Our target is the manganese transport regulator from the Terrabacteria group, possibly just one domain of it: MTKSSEDYLEAIYELAGSENKPVRSVDIADKLGVSRPSVNNALNILKKEQMVVQEPYGAISLTCQGQLYGQSIYGRHMTLFNFLHLVLGVDPETAEEEACEIEHTVSEDTIRRWREFTDKQLAG

We start from this 83-residue minibinder: SRRYVVKHFANFYRMEAKNFVDKAREADSRSDKEEQRRKLRKRKRFFEKVAKNEKVDKDIREASKELVKDLEEFEKEIEELLR

Computed backbone of the complex, before any changes:
Amino acid sequence: MTKSSEDYLEAIYELAGSENKPVRSVDIADKLGVSRPSVNNALNILKKEQMVVQEPYGAISLTCQGQLYGQSIYGRHMTLFNFLHLVLGVDPETAEEEACEIEHTVSEDTIRRWREFTDKQLAG
Amino acid sequence: SRRYVVKHFANFYRMEAKNFVDKAREADSRSDKEEQRRKLRKRKRFFEKVAKNEKVDKDIREASKELVKDLEEFEKEIEELLR
Repeated sequence: MTKSSEDYLEAIYELAGSENKPVRSVDIADKLGVSRPSVNNALNILKKEQMVVQEPYGAISLTCQGQLYGQSIYGRHMTLFNFLHLVLGVDPETAEEEACEIEHTVSEDTIRRWREFTDKQLAG
Repeated sequence: SRRYVVKHFANFYRMEAKNFVDKAREADSRSDKEEQRRKLRKRKRFFEKVAKNEKVDKDIREASKELVKDLEEFEKEIEELLR
């Protein structure tokens, strides 16, 4: 998957929440600040990659694979956001933007070590 | 905003804990179910510590207290699977 497709999958995962609720395309567009056609194009890619399915009434649901990959992407984002904002004190909007930029450039091993450090700092 | 940050902190960790329960439900062996329980209990202890860490923002400490309650409920679900 591309960086752009991963960002859409992450947004869908966040919107689905702990109850894994179906997600509306309008909510994806609002969350990412993009057009409806852009969302539709991204959804076609994610459907082709077997990450999502479209429910009756047009809502979007994550497949089992989509949930696993979405969880991984969101976990990387949250690790970096927590470090930047909660540990270093970077303002939330900047921390969000920089977390998004960094999360695609570091290895899984680096993120795992970063998570361990960040969790230790928060636990005190 | 602060409300956004706290909401997404809680949402992410609740989803993580739900995944421990789902993996326990799907697991074939008692040992694998017990492993998910250990992971959940470790995460519960983590939030108990975060909730008491005065260096952590007050709203995140409060969110951590609520997460402990959520994880207690998820722990009960795994305990039922182990009976």

The site is mostly helical. The binder's first helix lies across the target's Tyr13 to Ser18 and the stretch from Gln71 to Leu86. Its second helix and the following loop meet the target's C-terminal end, from Asp119 to Ala123. All the structures and effects we discuss are computed predictions, judged at the interface, and none is a measurement. We compare each variant with the best design so far, called the reference, and every edit is to the binder.

We begin with Met15→Gln and Asn19→Leu, both in the first helix, and the pair is predicted to bind better. Gln15 keeps methionine's packing against the target's Tyr13, Gly17 and Ser18, and its amide adds hydrogen bonds to the backbone of Tyr13 and Gly17. Leu19 gives up a hydrogen bond to the target's Gln71 but rests against both Gln67 and Gln71, while the binder's Lys23 reaches the target's Leu68. We cannot divide the credit, and both edits enter the reference.

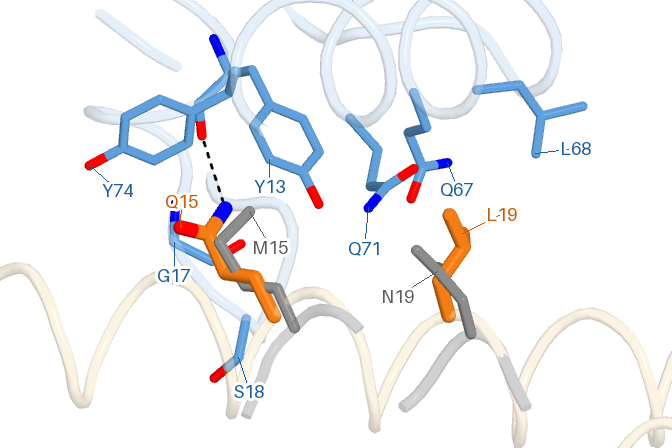
Met15→Gln and Asn19→Leu near the target's Tyr13, Gly17, Ser18, Gln67 and Gln71, with old side chains gray, new ones orange and target residues blue. In every panel, a dashed line is a polar contact in that particular model; the text follows the consensus of the predictions, so the two can differ.

Phe12→Val with Leu19→Phe is computed to be strongly unfavorable. The variant has no reliable placement on the target, so we can reason only from the old contacts. Phe12 covers the target's Tyr74, Gly75 and Met78, a surface that valine is probably too short to span. A ring at 19 might also crowd the target's glutamines.

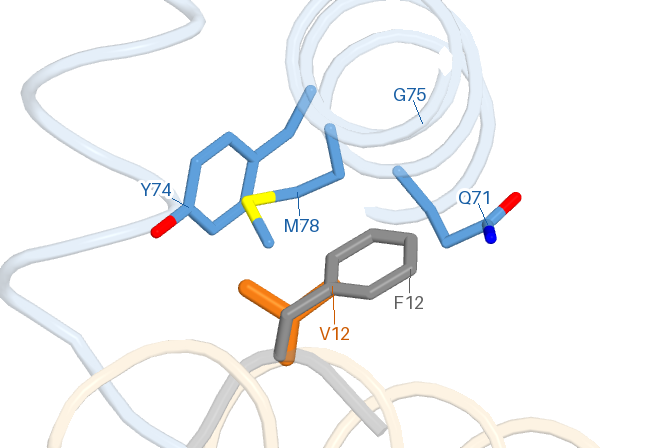
Phe12→Val, laid onto the reference's pose, beside the target's Gln71, Tyr74, Gly75 and Met78.

Next come His8→Leu and Gln15→Leu, which together are predicted to bind far worse, again with no dependable pose. In the reference, His8 hydrogen-bonds to the target's Tyr74, and Gln15 to the target's backbone. Leucine's side chain can do neither job, though this pair cannot tell us which edit matters more.

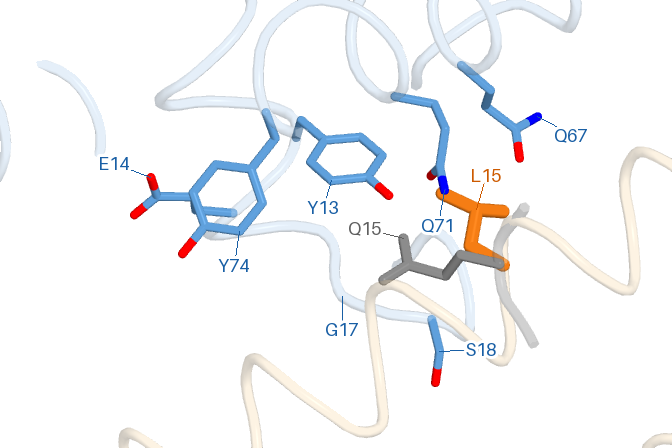
Gln15→Leu among the target's Tyr13, Glu14, Gly17, Ser18 and Tyr74.

In the second helix, Phe46→Arg alone is predicted to be very harmful, leaving the binder's position uncertain. Phe46 lies against the target's Asp119, Leu122 and Ala123. Arginine could in principle pair with the aspartate, but a flexible, charged chain seems a poor substitute for a nonpolar ring on this patch.

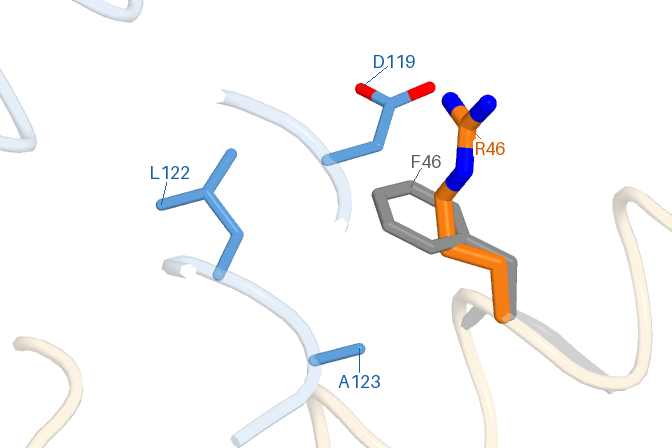
Phe46→Arg, laid onto the reference's pose, by the target's Asp119, Leu122 and Ala123.

Back in the first helix, His8→Ile by itself is computed to be highly unfavorable, and no convincing complex emerges. Isoleucine cannot make histidine's hydrogen bond to the target's Tyr74, and it branches close to the backbone. Either its shape or its lack of polarity could be the trouble.

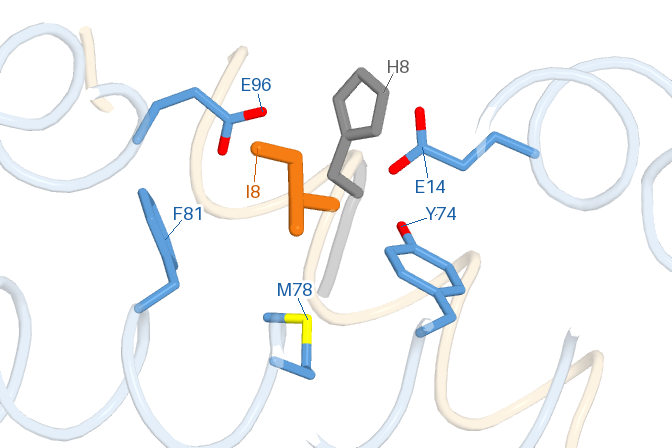
His8→Ile near the target's Tyr74, Met78, Phe81 and Glu96.

Combining Glu16→Gln with Phe46→Tyr gives a variant predicted to bind much worse, without a settled pose. Glu16, in the first helix, only grazes the target's Tyr13 and Gln71, whereas Phe46 is well packed. We might suspect that tyrosine's hydroxyl fits badly near the target's Leu122 and Ala123, but the lost charge at 16 could also matter.

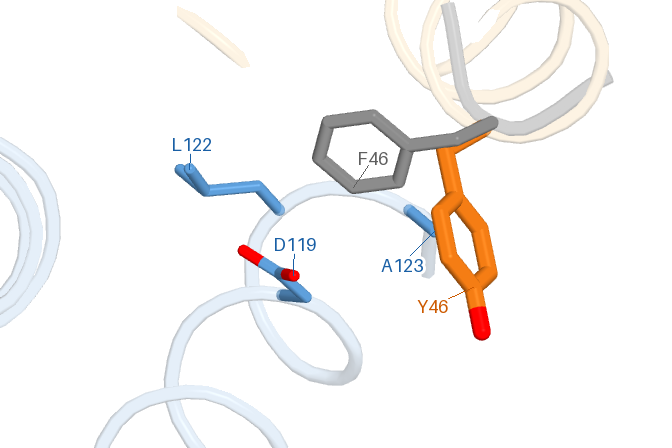
Phe46→Tyr, laid onto the reference's pose, against the target's Asp119, Leu122 and Ala123.

Lys49→Glu, one turn further along the second helix, is predicted to be severely harmful, and the model cannot place the binder with confidence. Lys49 only rests on the target's Ala123, which hardly explains so large an effect. Perhaps a negative charge is unwelcome near the target's Asp119 and the end of its chain.

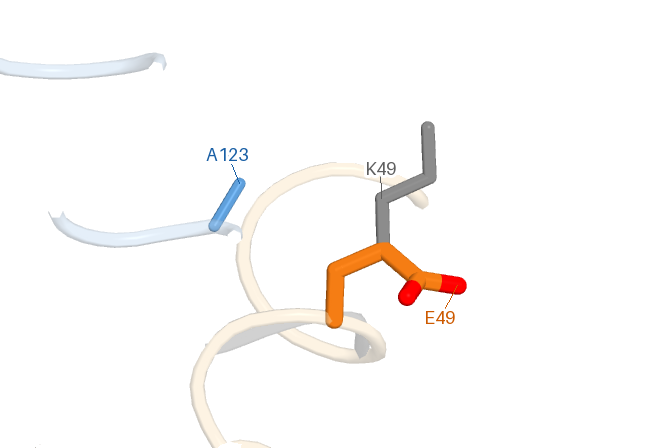
Lys49→Glu, laid onto the reference's pose, next to the target's Ala123.

Now we take Gln15→Leu with Asn53→Glu, a pairing computed to be very unfavorable and lacking a trustworthy pose. Asn53, in the loop after the second helix, hydrogen-bonds to the backbone of the target's Gln121 and Leu122 and touches Ala123. Glutamate cannot donate such bonds, so this variant plausibly loosens backbone contacts at both ends of the site.

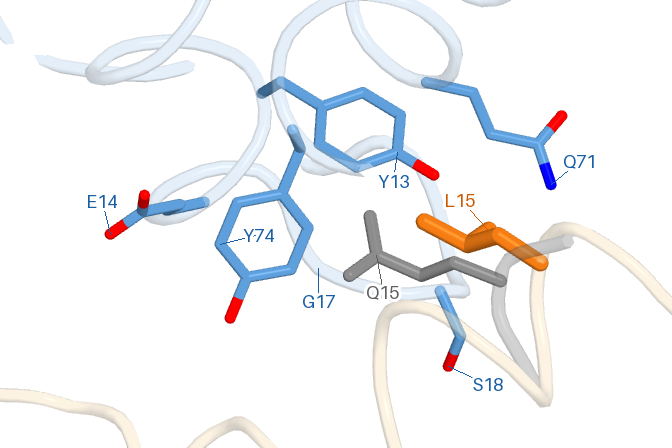
Gln15→Leu facing the target's Tyr13, Gly17, Ser18, Gln71 and Tyr74.

On its own, Gln15→Leu is predicted to bind worse. Leucine still packs on the target's Tyr13, Gly17 and Ser18, and even reaches Tyr74, but the backbone hydrogen bonds disappear. Elsewhere, the binder's Lys23 leaves the target's Leu68, and the target's Arg115 forms a salt bridge with the binder's Glu16 while coming close to the like-charged Arg43. We can infer that extra packing does not replace the amide. The drop is smaller than in the earlier pairs containing Leu15, so their edits at 8 and 53 probably did damage too.

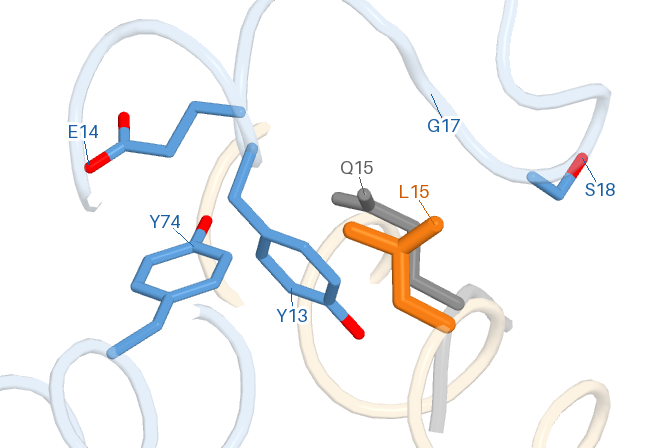
Gln15→Leu with the target's Tyr13, Glu14, Gly17, Ser18 and Tyr74.

Arg2→Asn, at the binder's N-terminal end, is predicted to be helpful. Neither side chain makes a lasting contact with the target, and the binder's Lys23 loses its touch on the target's Leu68, so the contacts do not explain the gain. Asn2 joins the reference.

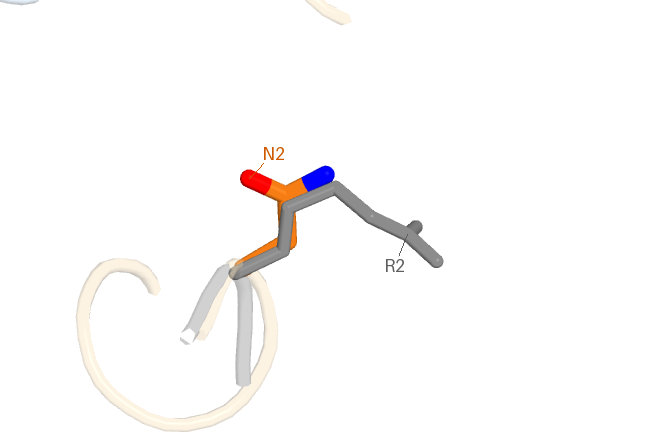
Arg2→Asn, with no target residue close enough to be drawn.

With Leu19→Ala and Glu26→Lys, both in the first helix, the binder is predicted to bind far worse and has no well-defined pose. Alanine probably cannot supply leucine's packing on the target's Gln71. Glu26 merely brushes the target's Cys64, but reversing its charge may have wider effects, so the blame stays unassigned.

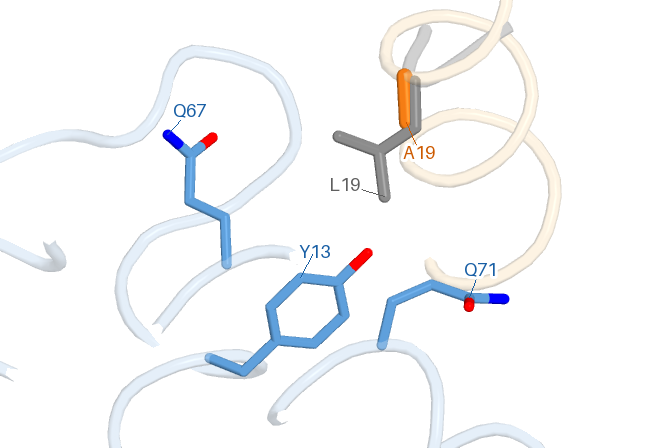
Leu19→Ala, laid onto the reference's pose, near the target's Tyr13, Gln67 and Gln71.

His8→Tyr together with Lys49→Met is computed to be strongly unfavorable. His8 by now only skims the target's Tyr74 and Met78, while Tyr8 packs on Tyr74, His77, Met78 and Phe81 and hydrogen-bonds to Glu96. Met49 touches the target's Ala123 as lysine did. But look at the rest of the interface: the binder's Tyr4 replaces Val5 on the target's Pro92, the binder's Tyr13 loses its hydrogen bond to the target's Asn82, and Asn53 loses its bond to the target's Gln121. The larger ring may win local contacts by shifting the whole binder, although Met49 could share responsibility.

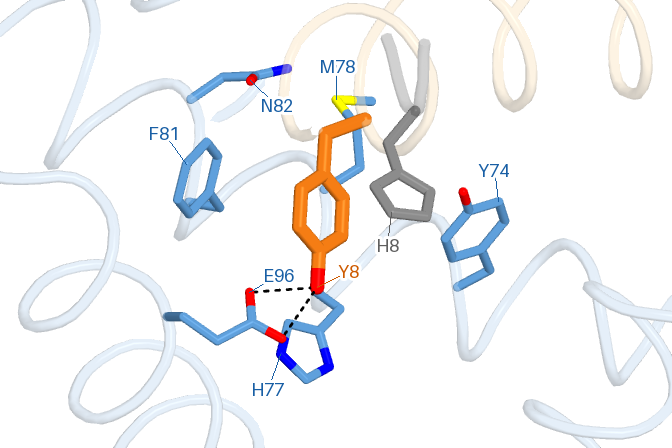
His8→Tyr among the target's Tyr74, His77, Met78, Phe81 and Glu96.

The variant carrying His8→Gln and Phe12→Tyr is computed to be favorable. Gln8 settles against the target's Met78, which histidine scarcely reached. Tyr12 preserves the ring's packing on the target's Tyr74, Gly75 and Met78, and its hydroxyl adds a hydrogen bond to Gln71. Each edit has a plausible benefit, and both pass into the reference.

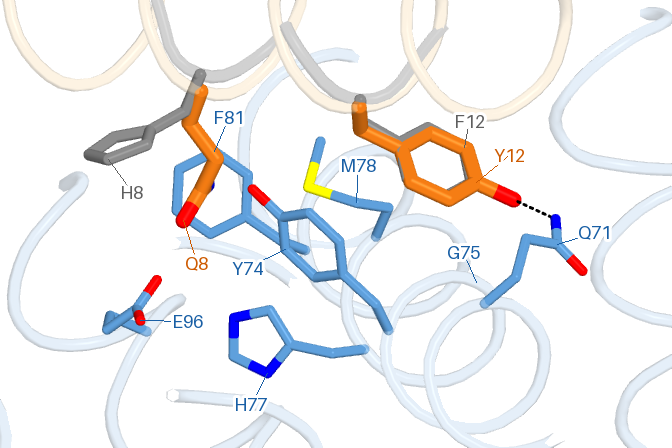
Phe12→Tyr and His8→Gln beside the target's Gln71, Tyr74, Gly75 and Met78.

From there, Tyr12→Phe with Gln15→Leu is predicted to be harmful. The packing survives and even grows, with Leu15 reaching the target's Tyr74 and Leu19 reaching its Leu68. What goes is the hydrogen bonding to the target's Gln71 and to the backbone of its Tyr13 and Gly17. Since Leu15 was already unfavorable alone, we cannot tell what the hydroxyl at 12 is worth.

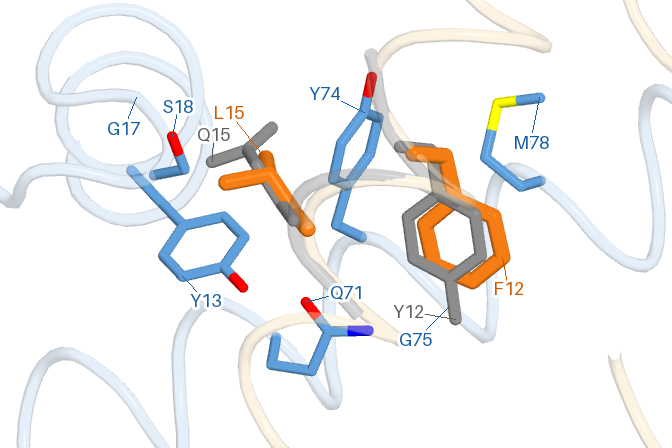
Gln15→Leu and Tyr12→Phe near the target's Tyr13, Gly17, Ser18, Gln71 and Tyr74.

Val56→Leu, in the loop before the third helix, is predicted to be harmless, with no real gain. Both side chains lean on the target's Leu122, though the binder's Asn53 slips off the target's Ala123. Either nonpolar residue seems to serve, and the reference keeps valine.

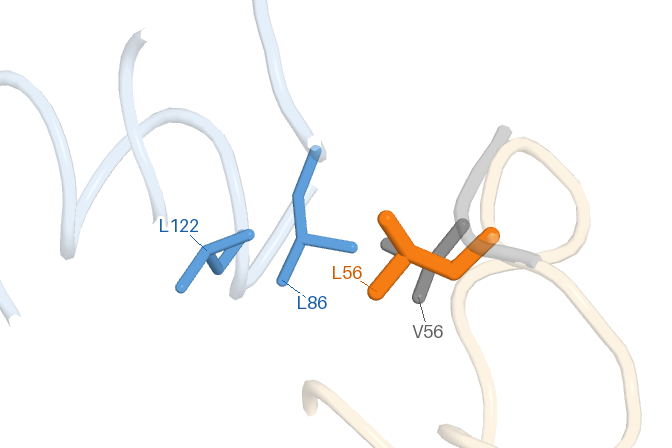
Val56→Leu by the target's Leu86 and Leu122.

Glu34→Leu, in the second helix, is computed to be about neutral. Neither residue steadily touches the target, and new packing of the binder's Tyr12 and Glu16 on the target's Gln71 brings no clear benefit. The reference stays as it is.

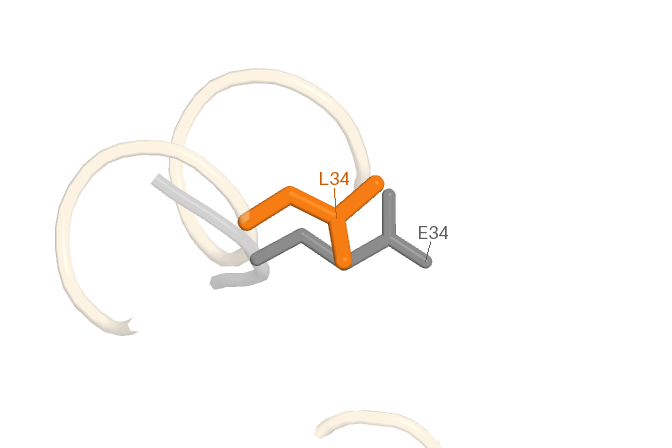
Glu34→Leu, with no target residue near enough to be shown.

The best design therefore carries Arg2→Asn, His8→Gln, Phe12→Tyr, Met15→Gln and Asn19→Leu. It is predicted to bind far better than the starting design, with a confidently modelled interface, and its sequence is: SNRYVVKQFANYYRQEAKLFVDKAREADSRSDKEEQRRKLRKRKRFFEKVAKNEKVDKDIREASKELVKDLEEFEKEIEELLR

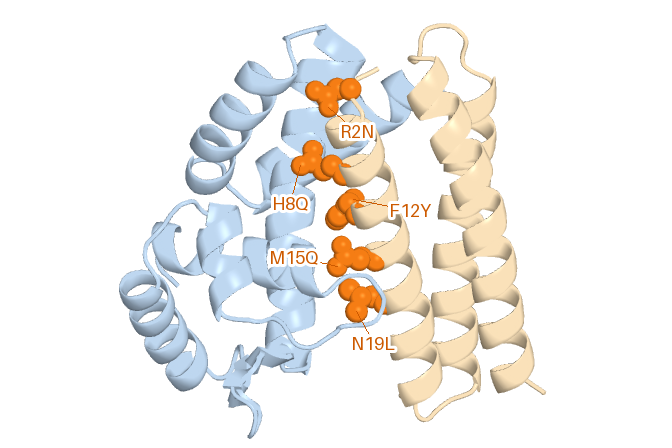
The whole final complex, with the target pale blue, the binder pale orange and the side chains that differ from the start as orange spheres.

So what does this target want? Along the binder's first helix, the predictions favor packing combined with well-placed hydrogen bonds. They favor an aromatic ring at 12 over the target's Tyr74, Gly75 and Met78, with tyrosine also reaching Gln71, and glutamine at 15 to meet the backbone of the target's Tyr13 and Gly17. The best design has leucine at 19 against the target's Gln71 and a modest polar side chain, glutamine, at 8, though neither was tested alone.

At the target's C-terminal end, the predictions favor keeping the binder's Phe46 on the nonpolar patch, Lys49 beside Ala123, Asn53 bonded to the backbone, and valine or leucine at 56. The binder's Val5, Phe9, Val50 and Ile60 supply further nonpolar packing, its Tyr13 bonds to the target's Asn82, and its Arg43 pairs with the target's Asp119, but these positions were never varied.

The clearest things to avoid are isoleucine at 8, leucine at 15, arginine at 46 and glutamate at 49, each predicted to be harmful by itself. Shrinking 12 or 19, putting leucine or tyrosine at 8, tyrosine at 46 or glutamate at 53 is suspect, though seen only in pairs. Above all, the predictions disfavor extra packing that comes at the cost of established hydrogen bonds to the target's backbone.